Interviewer: The target is DNA damage-inducible protein DinB from Portibacter, possibly one domain of it: MKYHFKPNDDEYPVFYKGYIDTLEDKDLLPTLRNEKKYALDLFKKIPLEKANYQYQEGKWSVKQVLLHIIDTEMVFSYRALAISRGETQELPGFDQDEYMAEVNVDETTLSELIQCFDHLRSANIILFSMLRKQDLDKIGVASGYSVSARTLGYFISGHCKYHVNILKDRYGV

The starting design is a 63-residue minibinder: SEVEEILEFYYEILRAVQLSSNYSDEEKLAISEEKKKELFAIGAIEDEYDFMDFLFKYFLFRK

Backbone model:
Amino acid sequence: MKYHFKPNDDEYPVFYKGYIDTLEDKDLLPTLRNEKKYALDLFKKIPLEKANYQYQEGKWSVKQVLLHIIDTEMVFSYRALAISRGETQELPGFDQDEYMAEVNVDETTLSELIQCFDHLRSANIILFSMLRKQDLDKIGVASGYSVSARTLGYFISGHCKYHVNILKDRYGV
Amino acid sequence: SEVEEILEFYYEILRAVQLSSNYSDEEKLAISEEKKKELFAIGAIEDEYDFMDFLFKYFLFRK
Repeated sequence: MKYHFKPNDDEYPVFYKGYIDTLEDKDLLPTLRNEKKYALDLFKKIPLEKANYQYQEGKWSVKQVLLHIIDTEMVFSYRALAISRGETQELPGFDQDEYMAEVNVDETTLSELIQCFDHLRSANIILFSMLRKQDLDKIGVASGYSVSARTLGYFISGHCKYHVNILKDRYGV
Repeated sequence: SEVEEILEFYYEILRAVQLSSNYSDEEKLAISEEKKKELFAIGAIEDEYDFMDFLFKYFLFRK
């Protein structure tokens, strides 16, 4: 039997409700798998000559957007793991601009970033598949706000989809 | 920058709203929609993508 585990309103900061409401009414694992496919289908079509493209001066390049998707999935998956395992300490935030400033993507190929994303999501799908409903229901604190392990799973997918759509709409890929 | 200062000001408002016990969820959402419209009107954000980036940056990523 499939369950709809879309987060309840008390599982995330309320300002995300508009975003959560746009999610399809699907279980977490199908969501992660389907959005992986959606992202990979776009990433594999990115022309090599656009790998370092910025749609406006001062904006991230295509490779930097992919790295940010990867960074964020790593952070959100760790938070989901910790909260699902009973962590009660407040989990730290991060500054996406500071993180990007400390990395040089020039020697990393677009293909390598795509492969990293593919492997990372595959691993996370397995890790989320091990969680029971009660594990997904657990509430922790991250960046000063209450969030469930379930919500972080949906945020992995939604944040990725948001940036994939930016790549399409602003970068023309 | 001026945009960053504006976003910080609006974040502090929304943070206080989120943490308040004085607002229902419906009231918090209404305030959020009002502040989103204000951010559009003054040009601090240009579209829904900018607003979602603001939310991720200040509520989920911020240290």

Where do they meet?

Designer: The binder's first two helices surround target V14 and F15. Its third helix and tail lie along target Y16, F76, F94, F155 and Y162. All structures and outcomes here are computed, and none is confirmed by experiment.

Interviewer: Take Y49->H with L60->Y in helix 3. Y49 lies against target Y162, I166 and R170, and L60 against target Y16, F76 and F155.

Designer: Predicted affinity is lower. H49 keeps a hydrogen bond to target D169 but loses most packing, while Y60 reaches target P13 and V147. Lost coverage or added bulk could be responsible.

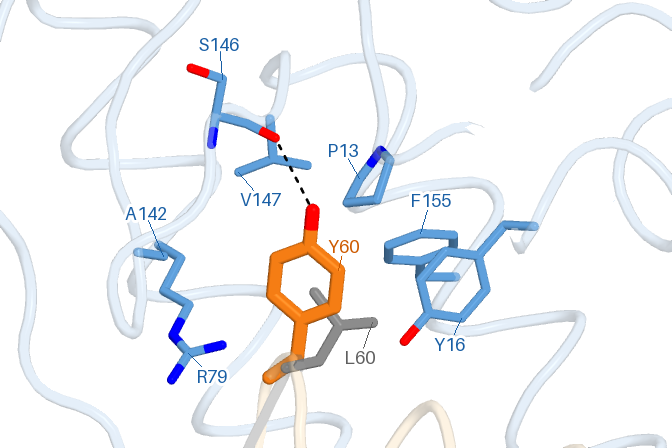
L60->Y near target Y16 and F155, with the old side chain gray, the new orange and target residues blue. Only one of the repeated predictions is pictured each time, with dashes for its possible hydrogen bonds; some don't hold up in repeat predictions, and the text doesn't count them.

Interviewer: What about L19->Y, Y58->W and F59->K? L19 contacts target Y145, Y58 grazes it, and F59 sits among target F15, Y16 and Y145.

Designer: The calculation strongly disfavors this candidate and cannot place it reliably. Burying lysine's charge among aromatic rings is one plausible cause.

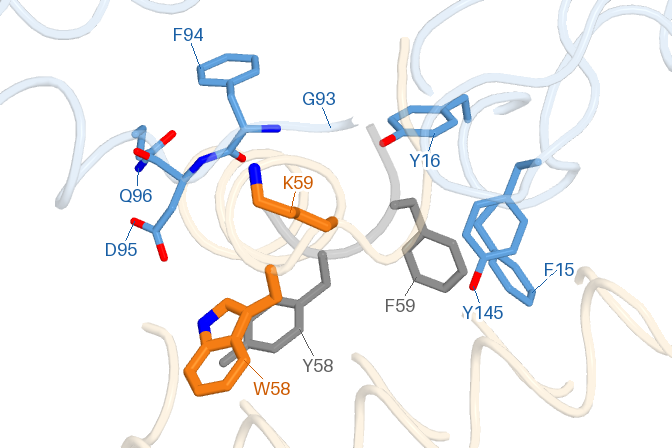
F59->K and Y58->W, laid onto the earlier pose, near target F15, Y16 and Y145.

Interviewer: And L29->Q, where helix 2 meets target V14 and K17?

Designer: It is predicted to be neutral. Glutamine keeps both contacts, suggesting the position tolerates polarity. The start remains the incumbent, the best design so far.

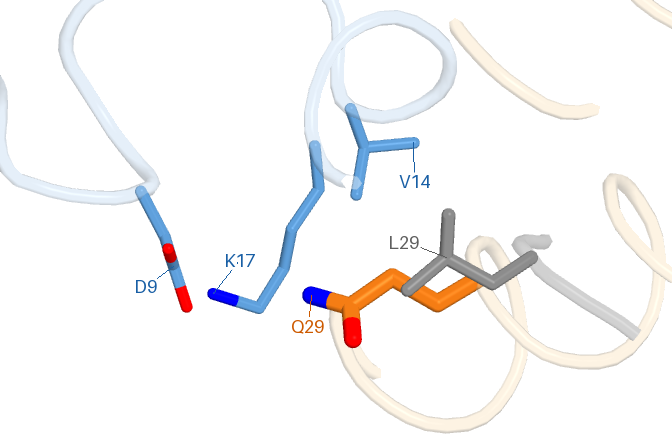
L29->Q beside target V14 and K17.

Interviewer: Suppose L29->Q comes with Y11->L. In helix 1, Y11 hydrogen-bonds to target Y145.

Designer: That is predicted to impair binding. L11 cannot make that bond and finds no stable partner. Since L29->Q alone is neutral, losing tyrosine is the likelier cause.

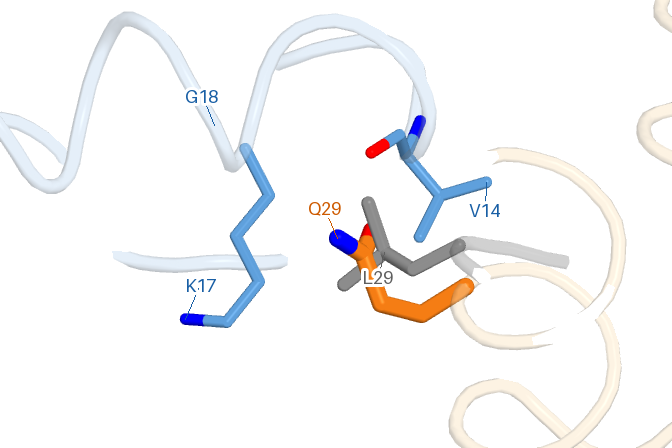
L29->Q near target V14, K17 and G18.

Interviewer: What of D25->S? This helix 2 aspartate touches target V14, close to target D9.

Designer: It is predicted to be beneficial and joins the incumbent. Serine rests against target D9, probably relieving repulsion between negative charges.

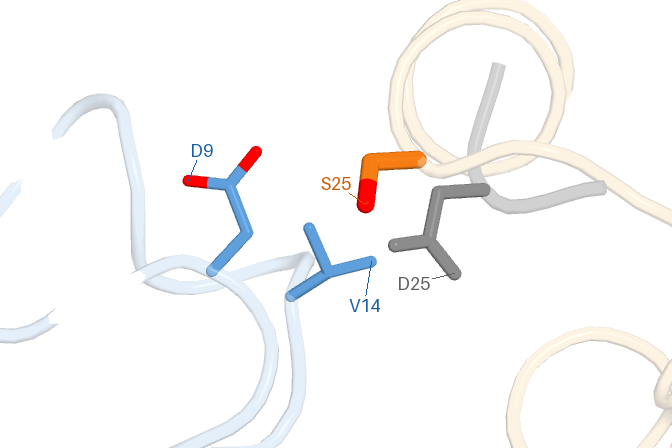
D25->S beside target D9 and V14.

Interviewer: Consider F51->Y and R62->V. F51 grazes target Y19, and in the tail, R62's backbone hydrogen-bonds to target S143.

Designer: This is a poorer predicted binder. Y51 stays marginal, while V62 trades that bond for contact with target D95, perhaps an awkward neighbor for a nonpolar side chain.

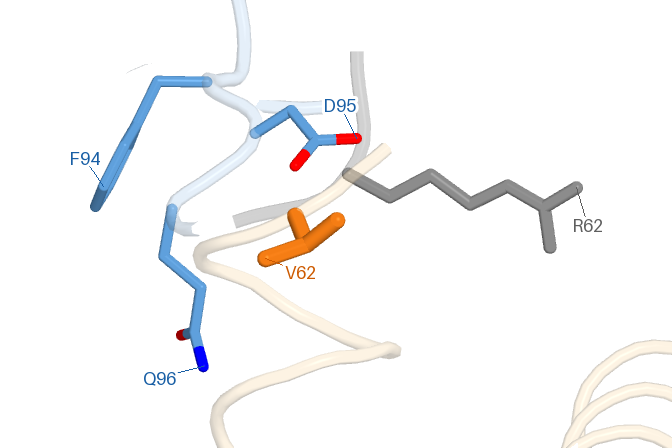
R62->V near target F94, D95 and Q96.

Interviewer: And S32->Q, where helix 2 touches target F15?

Designer: Predicted affinity hardly moves, so serine stays. Glutamine adds a hydrogen bond to the target's F15 backbone, which may merely replace bonds to water.

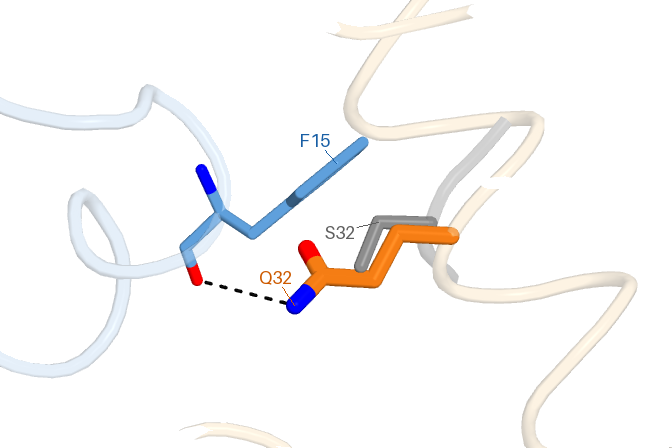
S32->Q beside target F15.

Interviewer: How about L55->F with L60->V? L55 contacts target F15 and Y16, and L60 target Y16, F76 and F155.

Designer: The calculation favors the pair, and both enter the incumbent. F55 lies against target Y16 and Y19, while V60 keeps leucine's contacts. The ring may suit those tyrosines, though neither substitution is isolated.

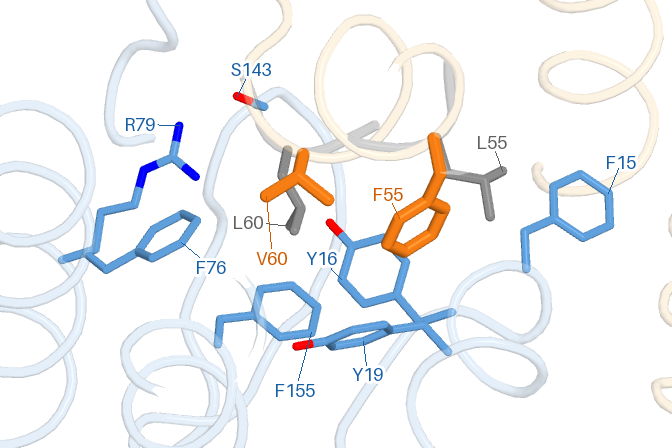
L55->F and L60->V among target Y16, Y19, F76 and F155.

Interviewer: Now L14->E, D53->E and K63->M. L14 touches target F15, D53 hydrogen-bonds to target Y162, and K63 forms a salt bridge with target E98.

Designer: Predicted affinity is much lower. E14 largely leaves target F15, E53 keeps only its backbone bond, and M63 shifts toward target Y16 and Y145. Charge beside a hydrophobic ring and the lost bridge may both cost.

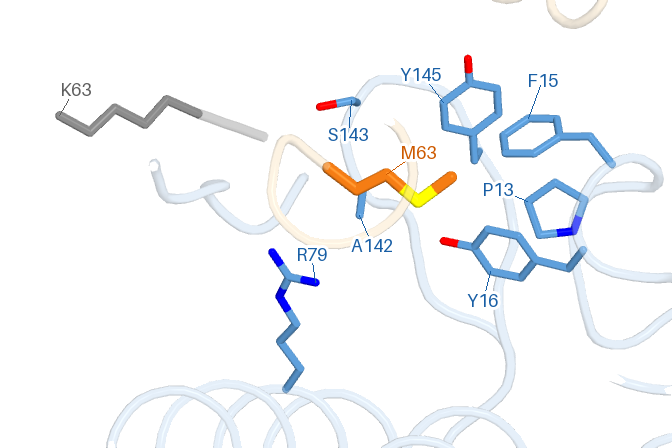
K63->M near target Y16, S143 and Y145, with the old binder laid onto the new pose.

Interviewer: What about D50->E with F55->L? D50 pairs with target R170, and F55 contacts target Y16 and Y19.

Designer: They are predicted to be strongly deleterious. E50 loses the salt bridge despite keeping its charge, so length may matter. L55 also exchanges target Y19 for F15.

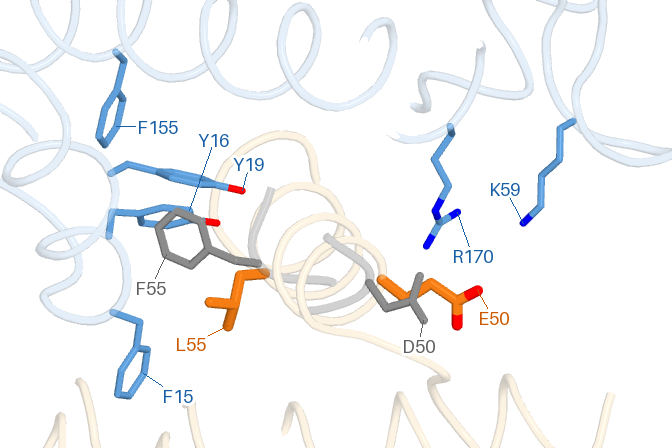
F55->L and D50->E with target Y16, Y19 and R170.

Interviewer: And V17->I, V60->F and R62->V? V17 touches target F15, V60 sits by target F76 and F155, and R62's backbone bonds to target S143.

Designer: That is a far poorer predicted binder. I17 and F60 keep their partners, but V62 meets target F94 and D95, and binder K63 loses its salt bridge. Bulk at 60 or valine at 62 may displace the tail.

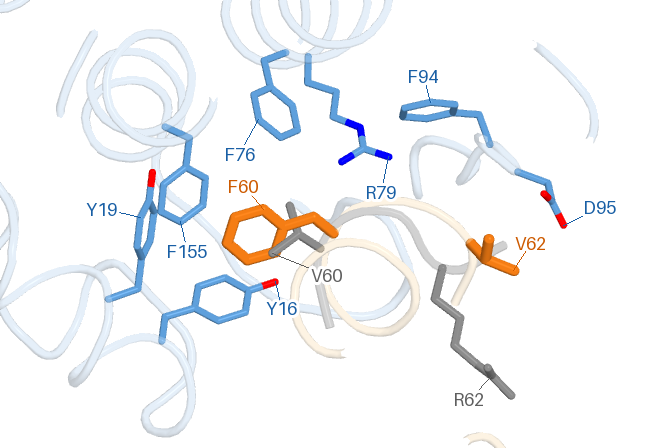
V60->F and R62->V near target F76, F94, D95 and F155.

Interviewer: What does S25->M do? Serine now only skims target V14.

Designer: The calculation is indifferent, and serine remains. Methionine contacts target D9 and V14, suggesting that removing the negative charge matters more than packing here.

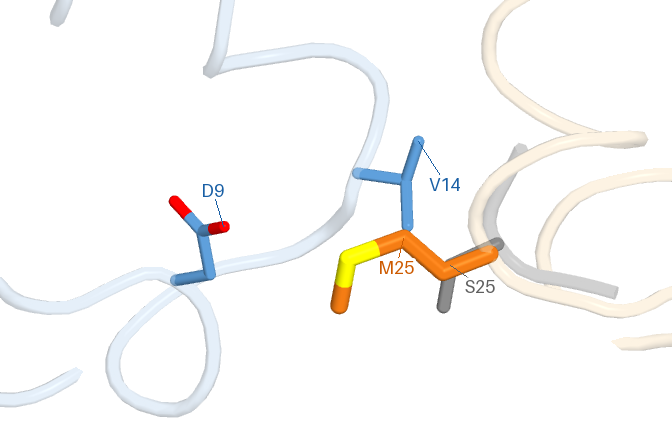
S25->M beside target D9 and V14.

Interviewer: Take L14->F with F61->Y. L14 touches target F15, and the tail's F61 nestles among target H68, T72, F76, F94 and H159.

Designer: They are predicted to impair binding. F14 scarcely reaches target F15. Y61 hydrogen-bonds to both target histidines but leaves T72 and F76, so the new bonds may not repay the lost packing.

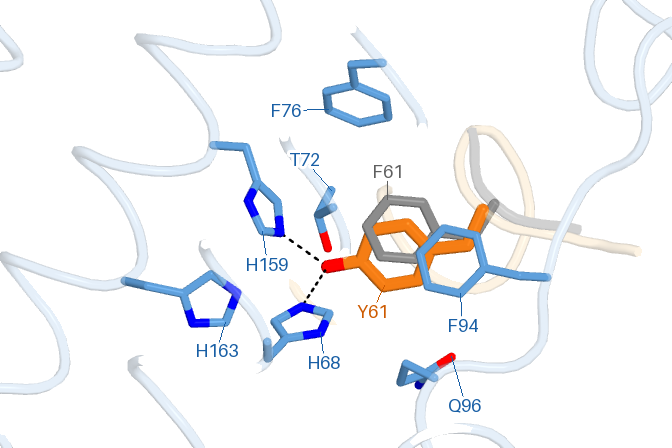
F61->Y among target H68, T72, F76 and H159.

Interviewer: How about Y11->D and R15->Y? Y11 bonds to target Y145, which binder R15 only brushes.

Designer: The calculation disfavors them. Y15 rests on target Y145, but D11 has no lasting contact. As with leucine there, the missing hydrogen bond is a likely cost.

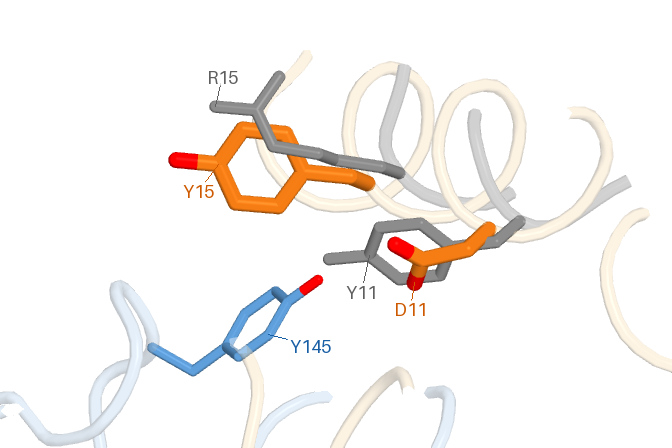
R15->Y and Y11->D near target Y145.

Interviewer: And F55->L with V60->W? Both old residues contact target Y16, and V60 also meets target F76.

Designer: Predicted affinity is far lower. L55 still reaches target Y16 and Y19, but W60 leaves target F76 for P13, Y145 and V147. Tryptophan may be too large, though its effect is not isolated.

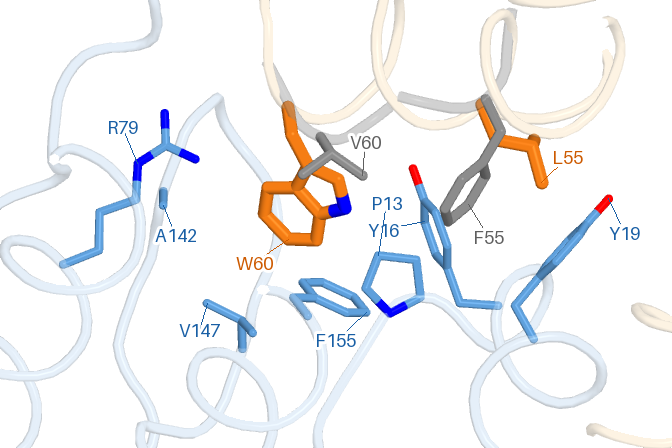
V60->W and F55->L near target P13, Y16, Y19 and V147.

Interviewer: Consider S21->P, S32->Q and F61->L. S21 is in a loop without steady target contact, S32 touches target F15, and F61 sits by target T72, F76 and F94.

Designer: This candidate is predicted to improve binding and becomes the incumbent. P21 stays off the interface, Q32 bonds to the target's F15 backbone, and L61 keeps those neighbors while leaving the target histidines. With S32->Q neutral earlier, a stiffer loop or leucine's fit may explain the gain.

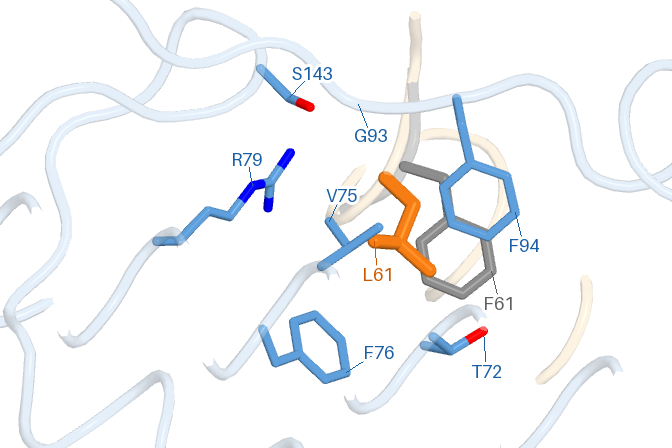
F61->L among target T72, F76 and F94.

Interviewer: What of Q18->H, F55->L and K63->R? Q18 hydrogen-bonds to the target backbone at V14 and F15, F55 contacts target Y16, Y19 and F155, and K63 pairs with target E98.

Designer: The set is predicted to be severely deleterious. H18 loses those bonds, L55 nearly disengages, and R63 makes no salt bridge. Any of these losses could contribute.

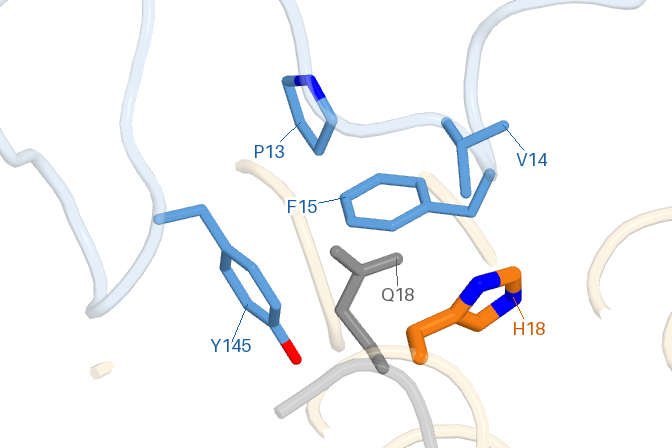
Q18->H near target P13, V14, F15 and Y145.

Interviewer: Which design is best overall?

Designer: The incumbent carrying S21->P, D25->S, S32->Q, L55->F, L60->V and F61->L. It has a confidently modelled interface and is a far better predicted binder than the start: SEVEEILEFYYEILRAVQLSPNYSSEEKLAIQEEKKKELFAIGAIEDEYDFMDFFFKYFVLRK

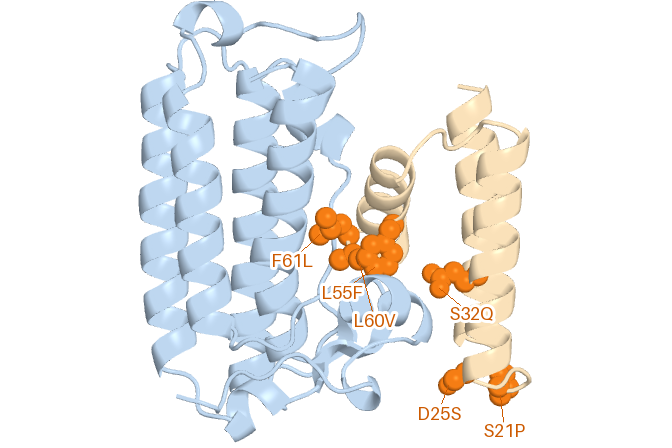
The final complex, with the target pale blue, the binder pale orange and side chains that differ from the start as orange spheres.

Interviewer: So what does this target want?

Designer: The predictions favor a closely fitted hydrophobic face against its aromatic residues: phenylalanines at binder positions 55, 56 and 59, compact valine at 60, and leucine at 14 and 61. Around that, they favor hydrogen bonds from binder Y11, Q18 and Y49, salt bridges from binder D50 and K63, and an uncharged residue at 25.

They disfavor aromatic bulk at binder position 60, a return to leucine at 55, charge at 14 or 59, and even charge-preserving swaps at 50 and 63. Most of those warnings come from combined substitutions, so each position's share is uncertain.